Changing a nanobody against a Photorhabdus fascin domain-containing protein

The target is a fascin domain-containing protein from Photorhabdus, possibly a single domain of it.

Target sequence: MGLPNITIALQADNNLYLSRVDLAGVQYIEAVKSAIDIYSRYKLIQLGTNKIALLADNGLYLSRITRTGGDYIEAAKSSIDVYSTFTVEDVM

Starting nanobody, numbered sequentially along the chain: QVQLVESGGGLVQAGGSLRLSCAASGSISNILNMGWYRQAPGKQRELVAAIIRGGNTVYADSVKGRFTISRDNAKNTVYLQMNSLKPGDTAVYYCNLIKRLRGDLDDYWGQGTQVTVSS

Predicted starting complex, target first:
Amino acid sequence: MGLPNITIALQADNNLYLSRVDLAGVQYIEAVKSAIDIYSRYKLIQLGTNKIALLADNGLYLSRITRTGGDYIEAAKSSIDVYSTFTVEDVM
Amino acid sequence: QVQLVESGGGLVQAGGSLRLSCAASGSISNILNMGWYRQAPGKQRELVAAIIRGGNTVYADSVKGRFTISRDNAKNTVYLQMNSLKPGDTAVYYCNLIKRLRGDLDDYWGQGTQVTVSS
């Protein structure tokens, strides 16, 4: 039982918020903001038991995208697919 | 504080070539990207080319196949090789650097270098 359509921010272990960052048109997610702004707010979409998607301010879903140098999280997908679906695990 | 110094602009005939350089100095740790934008009179500034996370390159569609961006990490310098120049490439070219600093991003721009392509 979740709260559909809630908006969240995600604070990393370094006390910085995950934020959409535009690097030459590529929309990376970086733990870089000390305060919540429009680029660090995400709509939480519950997809079932322990599965979610995250919708960024640009209307695109956070997704794993493979590029030179590795895999990155980008606000890049207009629809939810396997690369934009995240599993939430209770590790405590 | 970051300083960006562009060089290599000038007047060139259509079909010719130029090589732009941008050297970064000062507090240059944690660079996320370096690249080139251009602005012609009466137009918005537009991306030309950039080197971003992981060494990936991005090019505007209008310059793909003609322009090549490269970077010398030891000198913190980015280059733009511009071949097969067209009059539509006439613009002021600006070097851009984005770096991470203290819970935010810093965005730096050079003063610009004029490229004029005559027909």
């Amino acid at each position: 039982m979740g709260l559909p359509n809630i908006t969240i921010a995600l604070q990393a272990d370094n006390n910085l918020y995950l934020s959409r960052v535009d690097l030459a048109g590529v929309q990376y997610i970086e733990a870089v903001k000390s305060a919540i702004d429009i680029y660090s707010r995400y709509k939480l979409i519950q997809l079932g038991t322990n599965k979610i998607a995250l919708l960024a301010d640009n209307g695109l879903y956070l997704s794993r995208i493979t590029r030179t140098g590795g895999d990155y999280i980008e606000a890049a997908k207009s629809s939810i697919d396997v690369y934009s679906t995240f599993t939430v695990e209770d590790v405590m | 504080q970051v300083q960006l110094v562009e060089s290599g602009g000038g007047l060139v005939q259509a079909g010719g070539s130029l090589r732009l350089s941008c050297a970064a100095s000062g507090s240059i740790s944690n660079i996320l990207n370096m690249g080139w934008y251009r602005q012609a009179p009466g137009k918005q500034r537009e991306l030309v080319a950039a080197i971003i996370r992981g060494g990936n390159t991005v090019y505007a569609d209008s310059v793909k196949g003609r322009f090549t961006i490269s970077r010398d990490n030891a000198k913190n310098t980015v280059y733009l090789q511009m071949n097969s120049l067209k009059p539509g490439d006439t613009a002021v070219y600006y070097c851009n650097l984005i770096k991470r600093l203290r819970g935010d991003l810093d965005d730096y721009w050079g003063q610009g270098t004029q490229v004029t392509v005559s027909s």

The structures and effects described here are computed predictions, plausible but never checked by measurement.

The first mutant pairs N33D in CDR1 with G54T in CDR2, and it is predicted to weaken binding sharply. In the starting design, which is the baseline, the binder's Asn33 grazes the target's Leu23 and Ala24, and its Gly54 grazes the target's Thr68, Gly69 and Tyr72. The mutant cannot be placed reliably on the target. A charge beside nonpolar residues could be costly, as could a branched side chain in place of a flexible glycine.

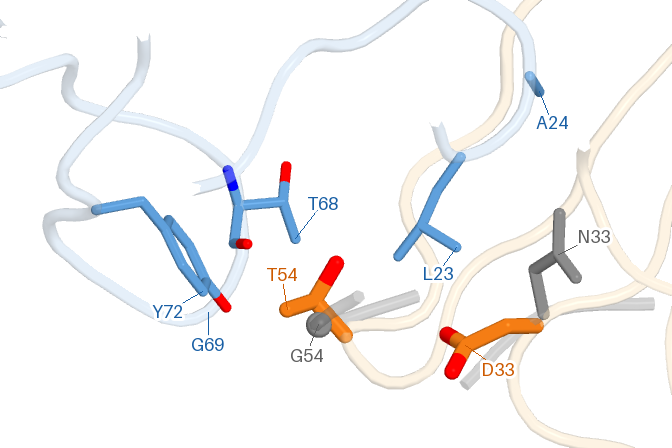
G54T and N33D on the baseline pose near target Leu23, Ala24, Thr68, Gly69 and Tyr72, with old side chains gray, new ones orange and target residues blue. These views use one predicted model apiece and draw its polar contacts as dashes; the description keeps to bonds found in a majority of the models.

I52T with G54A, both in CDR2, underperforms badly in silico, and no dependable complex emerges. The binder's Ile52 normally lies against the target's Leu23, Val26 and Tyr28. Threonine keeps the branched shape but is smaller and polar, so it probably covers this greasy patch poorly. Alanine may also strain the loop at Gly54.

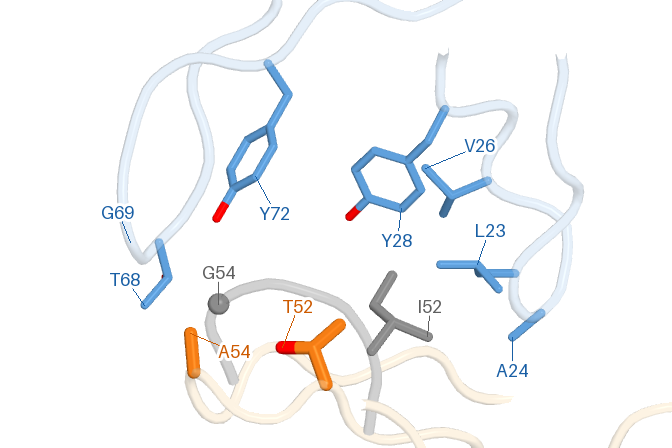
I52T and G54A on the baseline pose, near target Leu23, Val26, Tyr28 and Thr68.

Combining N56G in CDR2 with R100H in CDR3 is predicted to weaken binding. The binder's Asn56 rests on the target's Arg67 and Thr68 and hydrogen-bonds to Thr68, while its Arg100 lies on the target's Val32 and bonds to the backbone of Ala31. The mutant's placement is uncertain, but glycine has no side chain to offer, and histidine may not reach as arginine does.

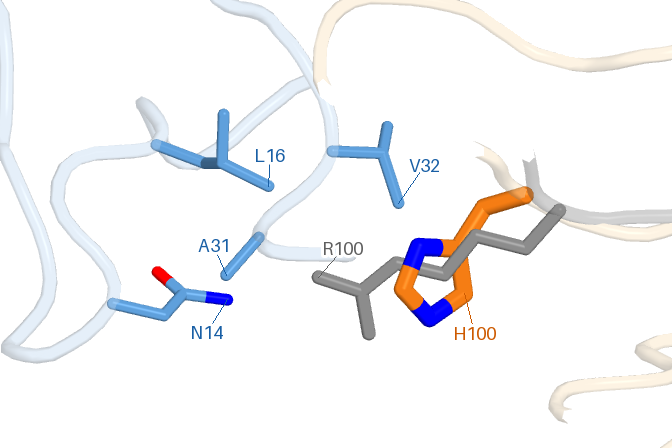
R100H beside target Ala31 and Val32.

With L32G in CDR1 and I52R in CDR2, the nanobody underperforms by a wide margin in silico and finds no trustworthy position. Both original side chains touch the target's Leu23. Glycine presumably leaves a gap on one side of it, while arginine brings a charge to the nonpolar surface on the other.

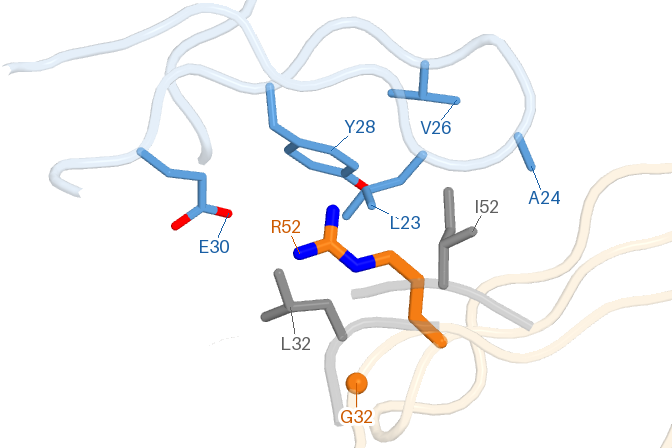
I52R and L32G on the baseline pose, near target Leu23, Val26 and Tyr28.

R53N in CDR2 and D104F in CDR3 together are predicted to weaken binding, and leave the docking in doubt. The binder's Arg53 lies along the target's Leu23, Tyr28 and Tyr72 and forms a salt bridge with Glu30. Asparagine is too short and lacks the charge to do the same. The binder's Asp104 bonds to the target's Val32 through its backbone, which phenylalanine could also do, so losing the arginine is the likelier problem.

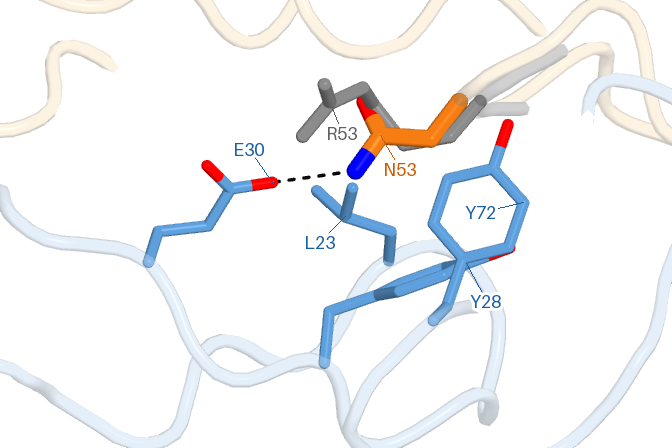
R53N among target Leu23, Tyr28, Glu30 and Tyr72.

A large loss is predicted for R53V and V58I in CDR2 plus I98F in CDR3, with no settled binding geometry. Valine cannot form the salt bridge to the target's Glu30. The binder's Val58 and Ile98 already touch the target's Ala24 and Leu23, respectively, so enlarging them may also crowd the interface.

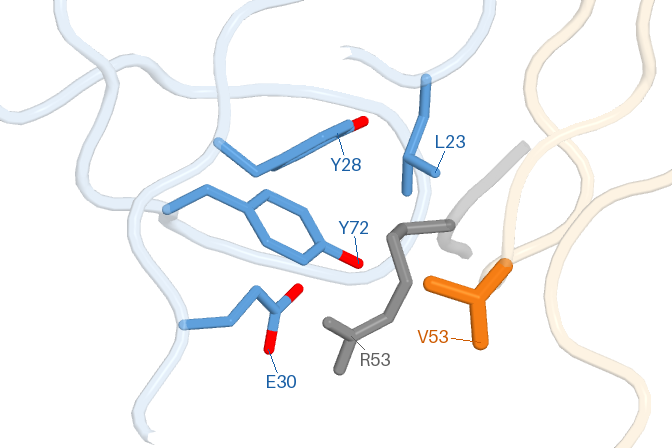
R53V on the baseline pose, among target Leu23, Tyr28, Glu30 and Tyr72.

I52W in CDR2 with D104I in CDR3 underperforms heavily in silico, again without a credible complex. Tryptophan is hydrophobic but may be too large for the spot against the target's Leu23, Val26 and Tyr28. Isoleucine at binder position 104 could also disturb the backbone that meets the target's Val32.

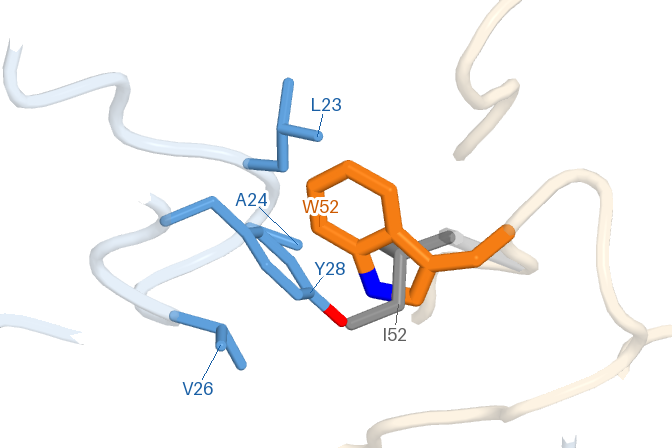
I52W on the baseline pose, near target Leu23, Val26 and Tyr28.

The pair N56M in CDR2 and R100Y in CDR3 is predicted to strengthen binding, and becomes the baseline. The binder's Met56 stays against the target's Arg67 and Thr68, and its Tyr100 against the target's Val32. The old side chains' hydrogen bonds to Thr68 and Ala31 disappear, as does the backbone bond from the binder's Asp104 to Val32. Better nonpolar contact may outweigh those bonds, which compete with water, though neither change can be credited alone.

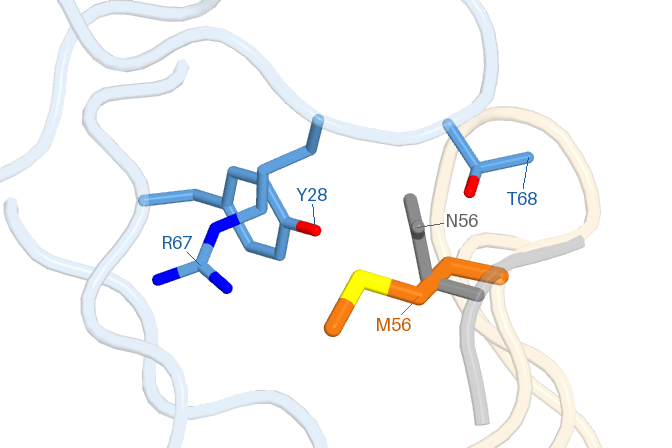
N56M beside target Arg67 and Thr68.

L32F in CDR1 with D104Y in CDR3 underperforms the new baseline in silico. The binder's Phe32 keeps the contact with the target's Leu23 and also reaches Val32. Its Tyr104 brushes the target's Val32 and Ser34, where aspartate brushed only Val32. The mutant touches more of the target, so the contacts do not explain the loss.

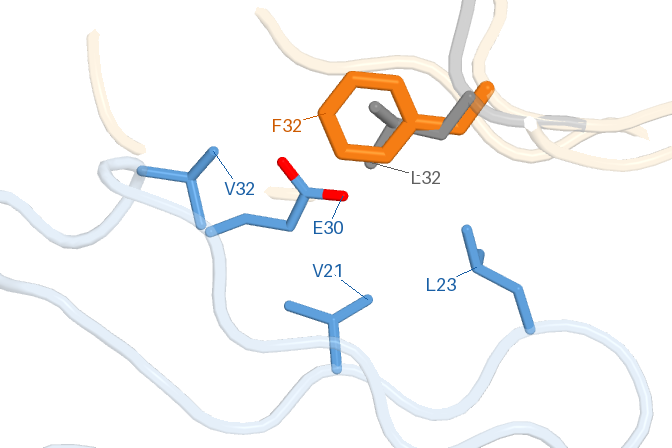
L32F near target Val21, Leu23, Glu30 and Val32.

R53S and V58I, both in CDR2, are predicted to weaken binding greatly, and the model cannot settle on a complex. Serine can supply neither the long arm against the target's Leu23, Tyr28 and Tyr72 nor the charge for Glu30. That fits the earlier replacements of Arg53, although extra bulk beside the target's Ala24 may contribute.

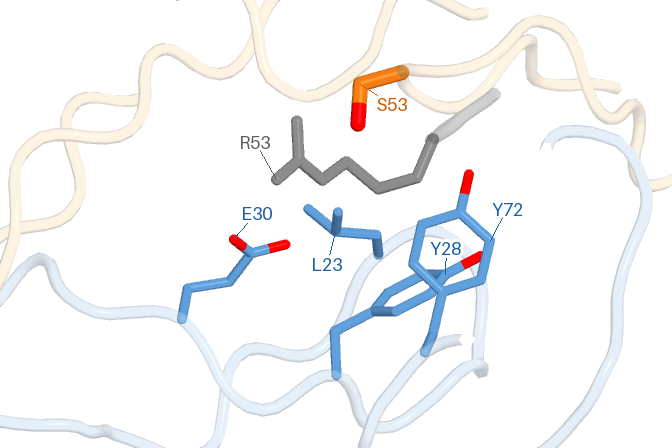
R53S on the baseline pose, among target Leu23, Tyr28, Glu30 and Tyr72.

Within CDR3, Y100R, D104F and L105V together underperform in silico. The restored Arg100 lies on the target's Val32 without regaining its bond to Ala31, while the binder's Phe104 makes a backbone bond with Val32. The binder's Leu105 touched the target's Val21 and Lys33, whereas the shorter valine touches Val21 and Val32. Losing the aromatic ring or the leucine's reach may cost more than the backbone bond returns.

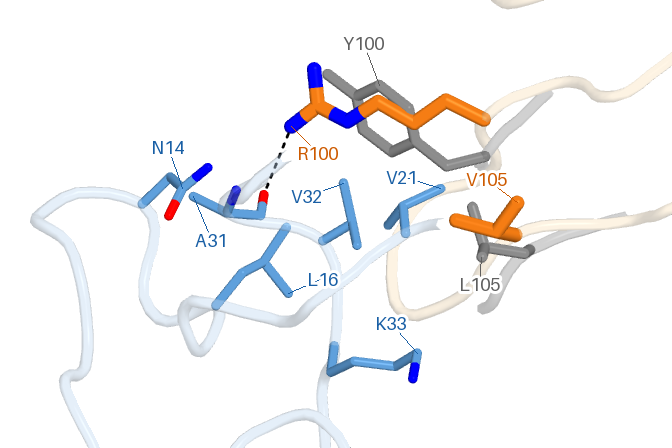
L105V and Y100R near target Val21, Val32 and Lys33.

G54Y in CDR2 with G103Y in CDR3 is predicted to weaken binding severely and yields no reliable arrangement. The binder's Gly54 skims the target around Thr68 and Tyr72, and its Gly103 pairs backbone to backbone with the target's Ser34. A large ring at either site might clash or reshape the loop.

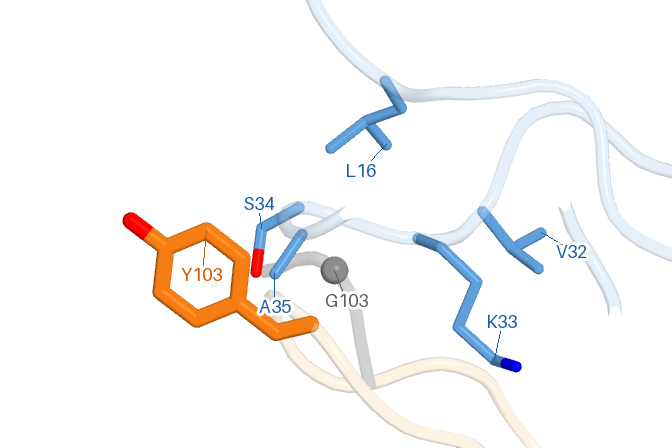
G103Y on the baseline pose, near target Leu16, Val32 and Ser34.

N33L in CDR1 with L101S in CDR3 outperforms the baseline in silico and replaces it. The binder's Asn33 had been resting on the target's Leu23, and leucine now covers Ala24 as well, matching a nonpolar side chain to a nonpolar surface. Binder position 101 has no lasting contact before or after. N33L is thus the more obvious explanation, but serine could help indirectly by removing an exposed greasy group.

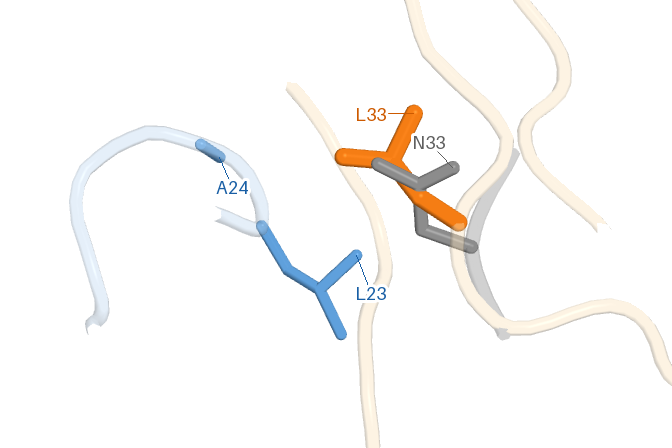
N33L beside target Leu23 and Ala24.

G103R and D106E, both in CDR3, leave predicted binding essentially unchanged, and are not kept. The backbone of the binder's Arg103 still bonds to the target's Ser34, though now to its side chain rather than its backbone. Binder position 106 makes no steady contact with either acid. Evidently a side chain can be tolerated at 103 in this version of the loop.

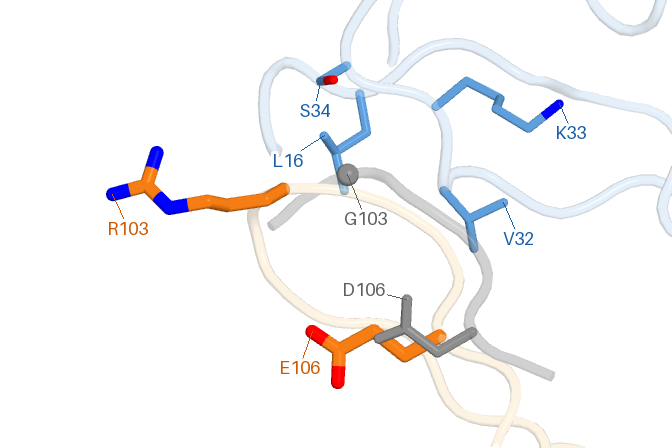
G103R and D106E near target Leu16, Val32, Lys33 and Ser34.

Pairing L33Y in CDR1 with R53L in CDR2 underperforms drastically in silico, with no convincing placement. Tyrosine may be too bulky where leucine fitted against the target's Leu23 and Ala24. Leucine at binder position 53 offers nonpolar surface but no partner for the target's Glu30, again suggesting that the arginine's charge and length matter.

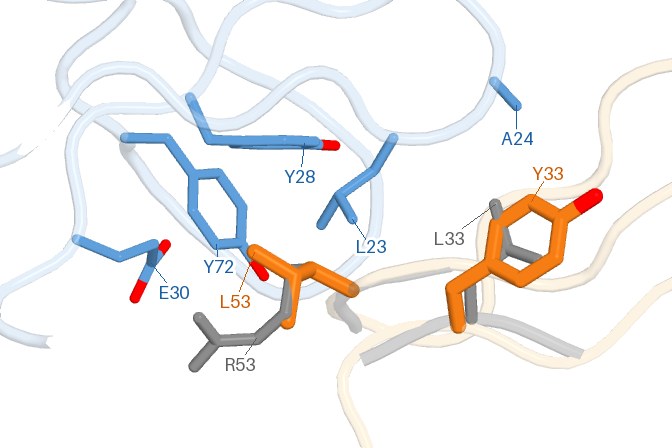
R53L and L33Y near target Leu23, Ala24, Tyr28, Glu30 and Tyr72.

T57I in CDR2, with D104G and D106E in CDR3, is predicted to strengthen binding substantially, and all three pass into the baseline. Binder positions 57 and 106 make no steady contact before or after. Gly104 lightly touches the target's Leu16, Val32 and Ser34, where aspartate reached only Val32. Its neighbours adjust: the binder's Leu105 gains a backbone-to-backbone bond with Val32, and the bond from Gly103 moves from the backbone of Ser34 to its side chain. Glycine plausibly lets the loop settle against the target's strand, although its effect is not isolated.

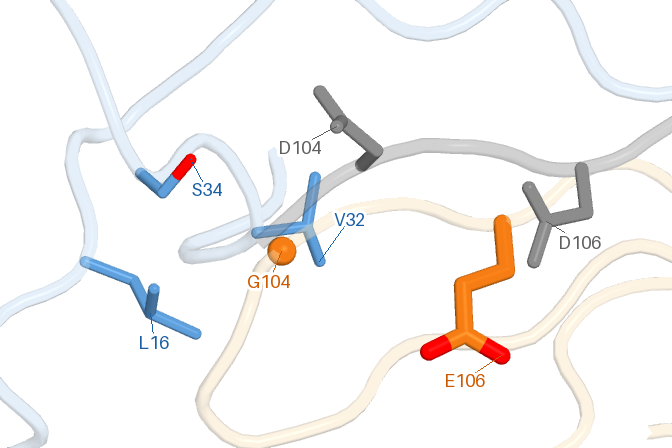
D104G and D106E near target Leu16, Val32 and Ser34.

For Y100D with S101N in CDR3, predicted binding weakens markedly. The binder's Asp100 still touches the target's Val32, and position 101 grazes the target's Leu16 as either serine or asparagine. However, the bonds from the binder's Gly103 to Ser34 and Leu105 to Val32 vanish, and its Met56 leaves the target's Thr68. A small charged group is probably a poor cover for valine, and the distant losses suggest that the nanobody shifts.

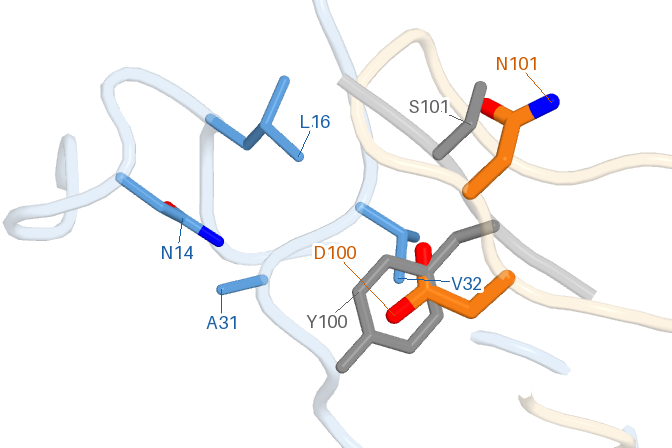
Y100D and S101N near target Leu16, Ala31 and Val32.

G103Q with G104M in CDR3 falls far below the baseline in silico. The binder's Gln103 only brushes the target's Leu16, Val32 and Ser34, losing the bond to Ser34, and Met104 just reaches Val32. The binder's Leu105 also loses its backbone bond to Val32 and its contact with the target's Lys33. Since arginine was tolerated at 103, albeit in an earlier loop, the side chain at 104 is the stronger suspect.

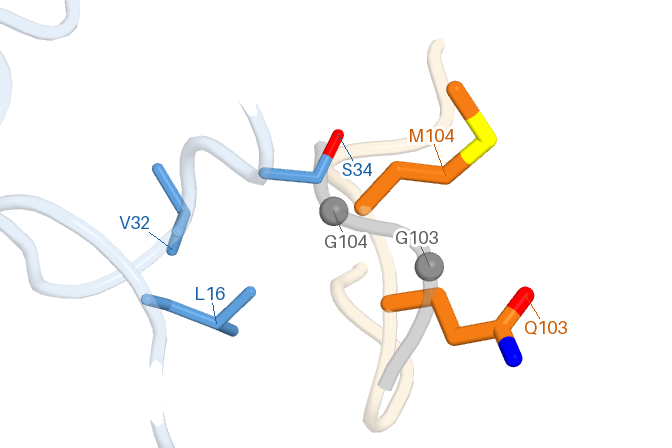
G103Q and G104M near target Leu16, Val32 and Ser34.

Y100N, S101D and G104E, all in CDR3, are predicted to weaken binding considerably. The binder's Asn100 stays on the target's Val32, Asp101 drifts from the target's Leu16, and Glu104 gains a hydrogen bond to the target's Ser34. Meanwhile the binder's Gly103 and Leu105 lose their backbone bonds, and Leu105 leaves Lys33. The new polar contact seems a poor trade for the loop's close fit.

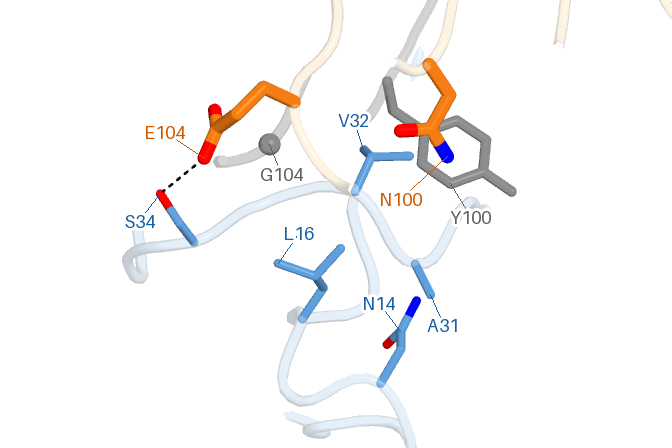
Y100N and G104E near target Leu16, Val32 and Ser34.

The best design carries N33L, N56M, T57I, R100Y, L101S, D104G and D106E. It far outperforms the starting nanobody in silico, and its interface is predicted with confidence.

Final sequence: QVQLVESGGGLVQAGGSLRLSCAASGSISNILLMGWYRQAPGKQRELVAAIIRGGMIVYADSVKGRFTISRDNAKNTVYLQMNSLKPGDTAVYYCNLIKYSRGGLEDYWGQGTQVTVSS

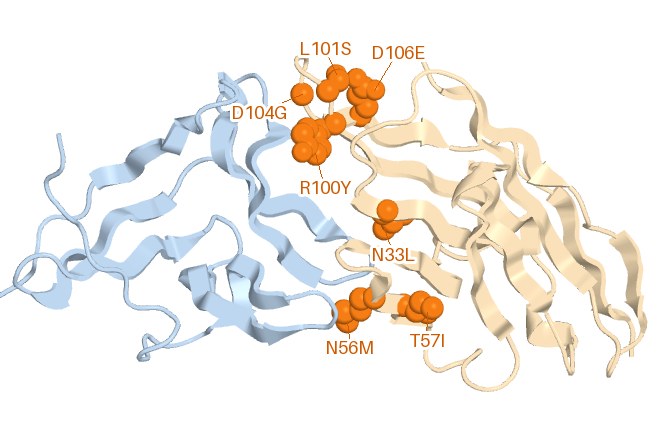
The whole final complex, with the target pale blue, the binder pale orange and side chains that differ from the start as orange spheres.

The predictions favor a binder that surrounds the target's Leu23, Ala24, Val26 and Tyr28 with medium-sized aliphatic side chains: Leu32, Leu33, Ile52, Val58, Ile98 and the framework's Leu47. They favor arginine at binder position 53, lying along the target's Tyr28 and Tyr72 and pairing with Glu30, and methionine at 56 against the target's Arg67 and Thr68. In CDR3 they favor Tyr100 on the target's Val32, glycines at 103 and especially 104, and Leu105 against the target's Val21, Val32 and Lys33, with the loop's backbone bonding to Val32 and Ser34.

They disfavor charges or bulky rings around the target's Leu23, replacing the binder's Arg53 or Gly54, small polar residues at 100, and side chains at 104 once the loop has settled. Every mutant combines several changes, so these preferences are inferred from patterns, and the positions with the best-supported preferences are those changed repeatedly with consistent results.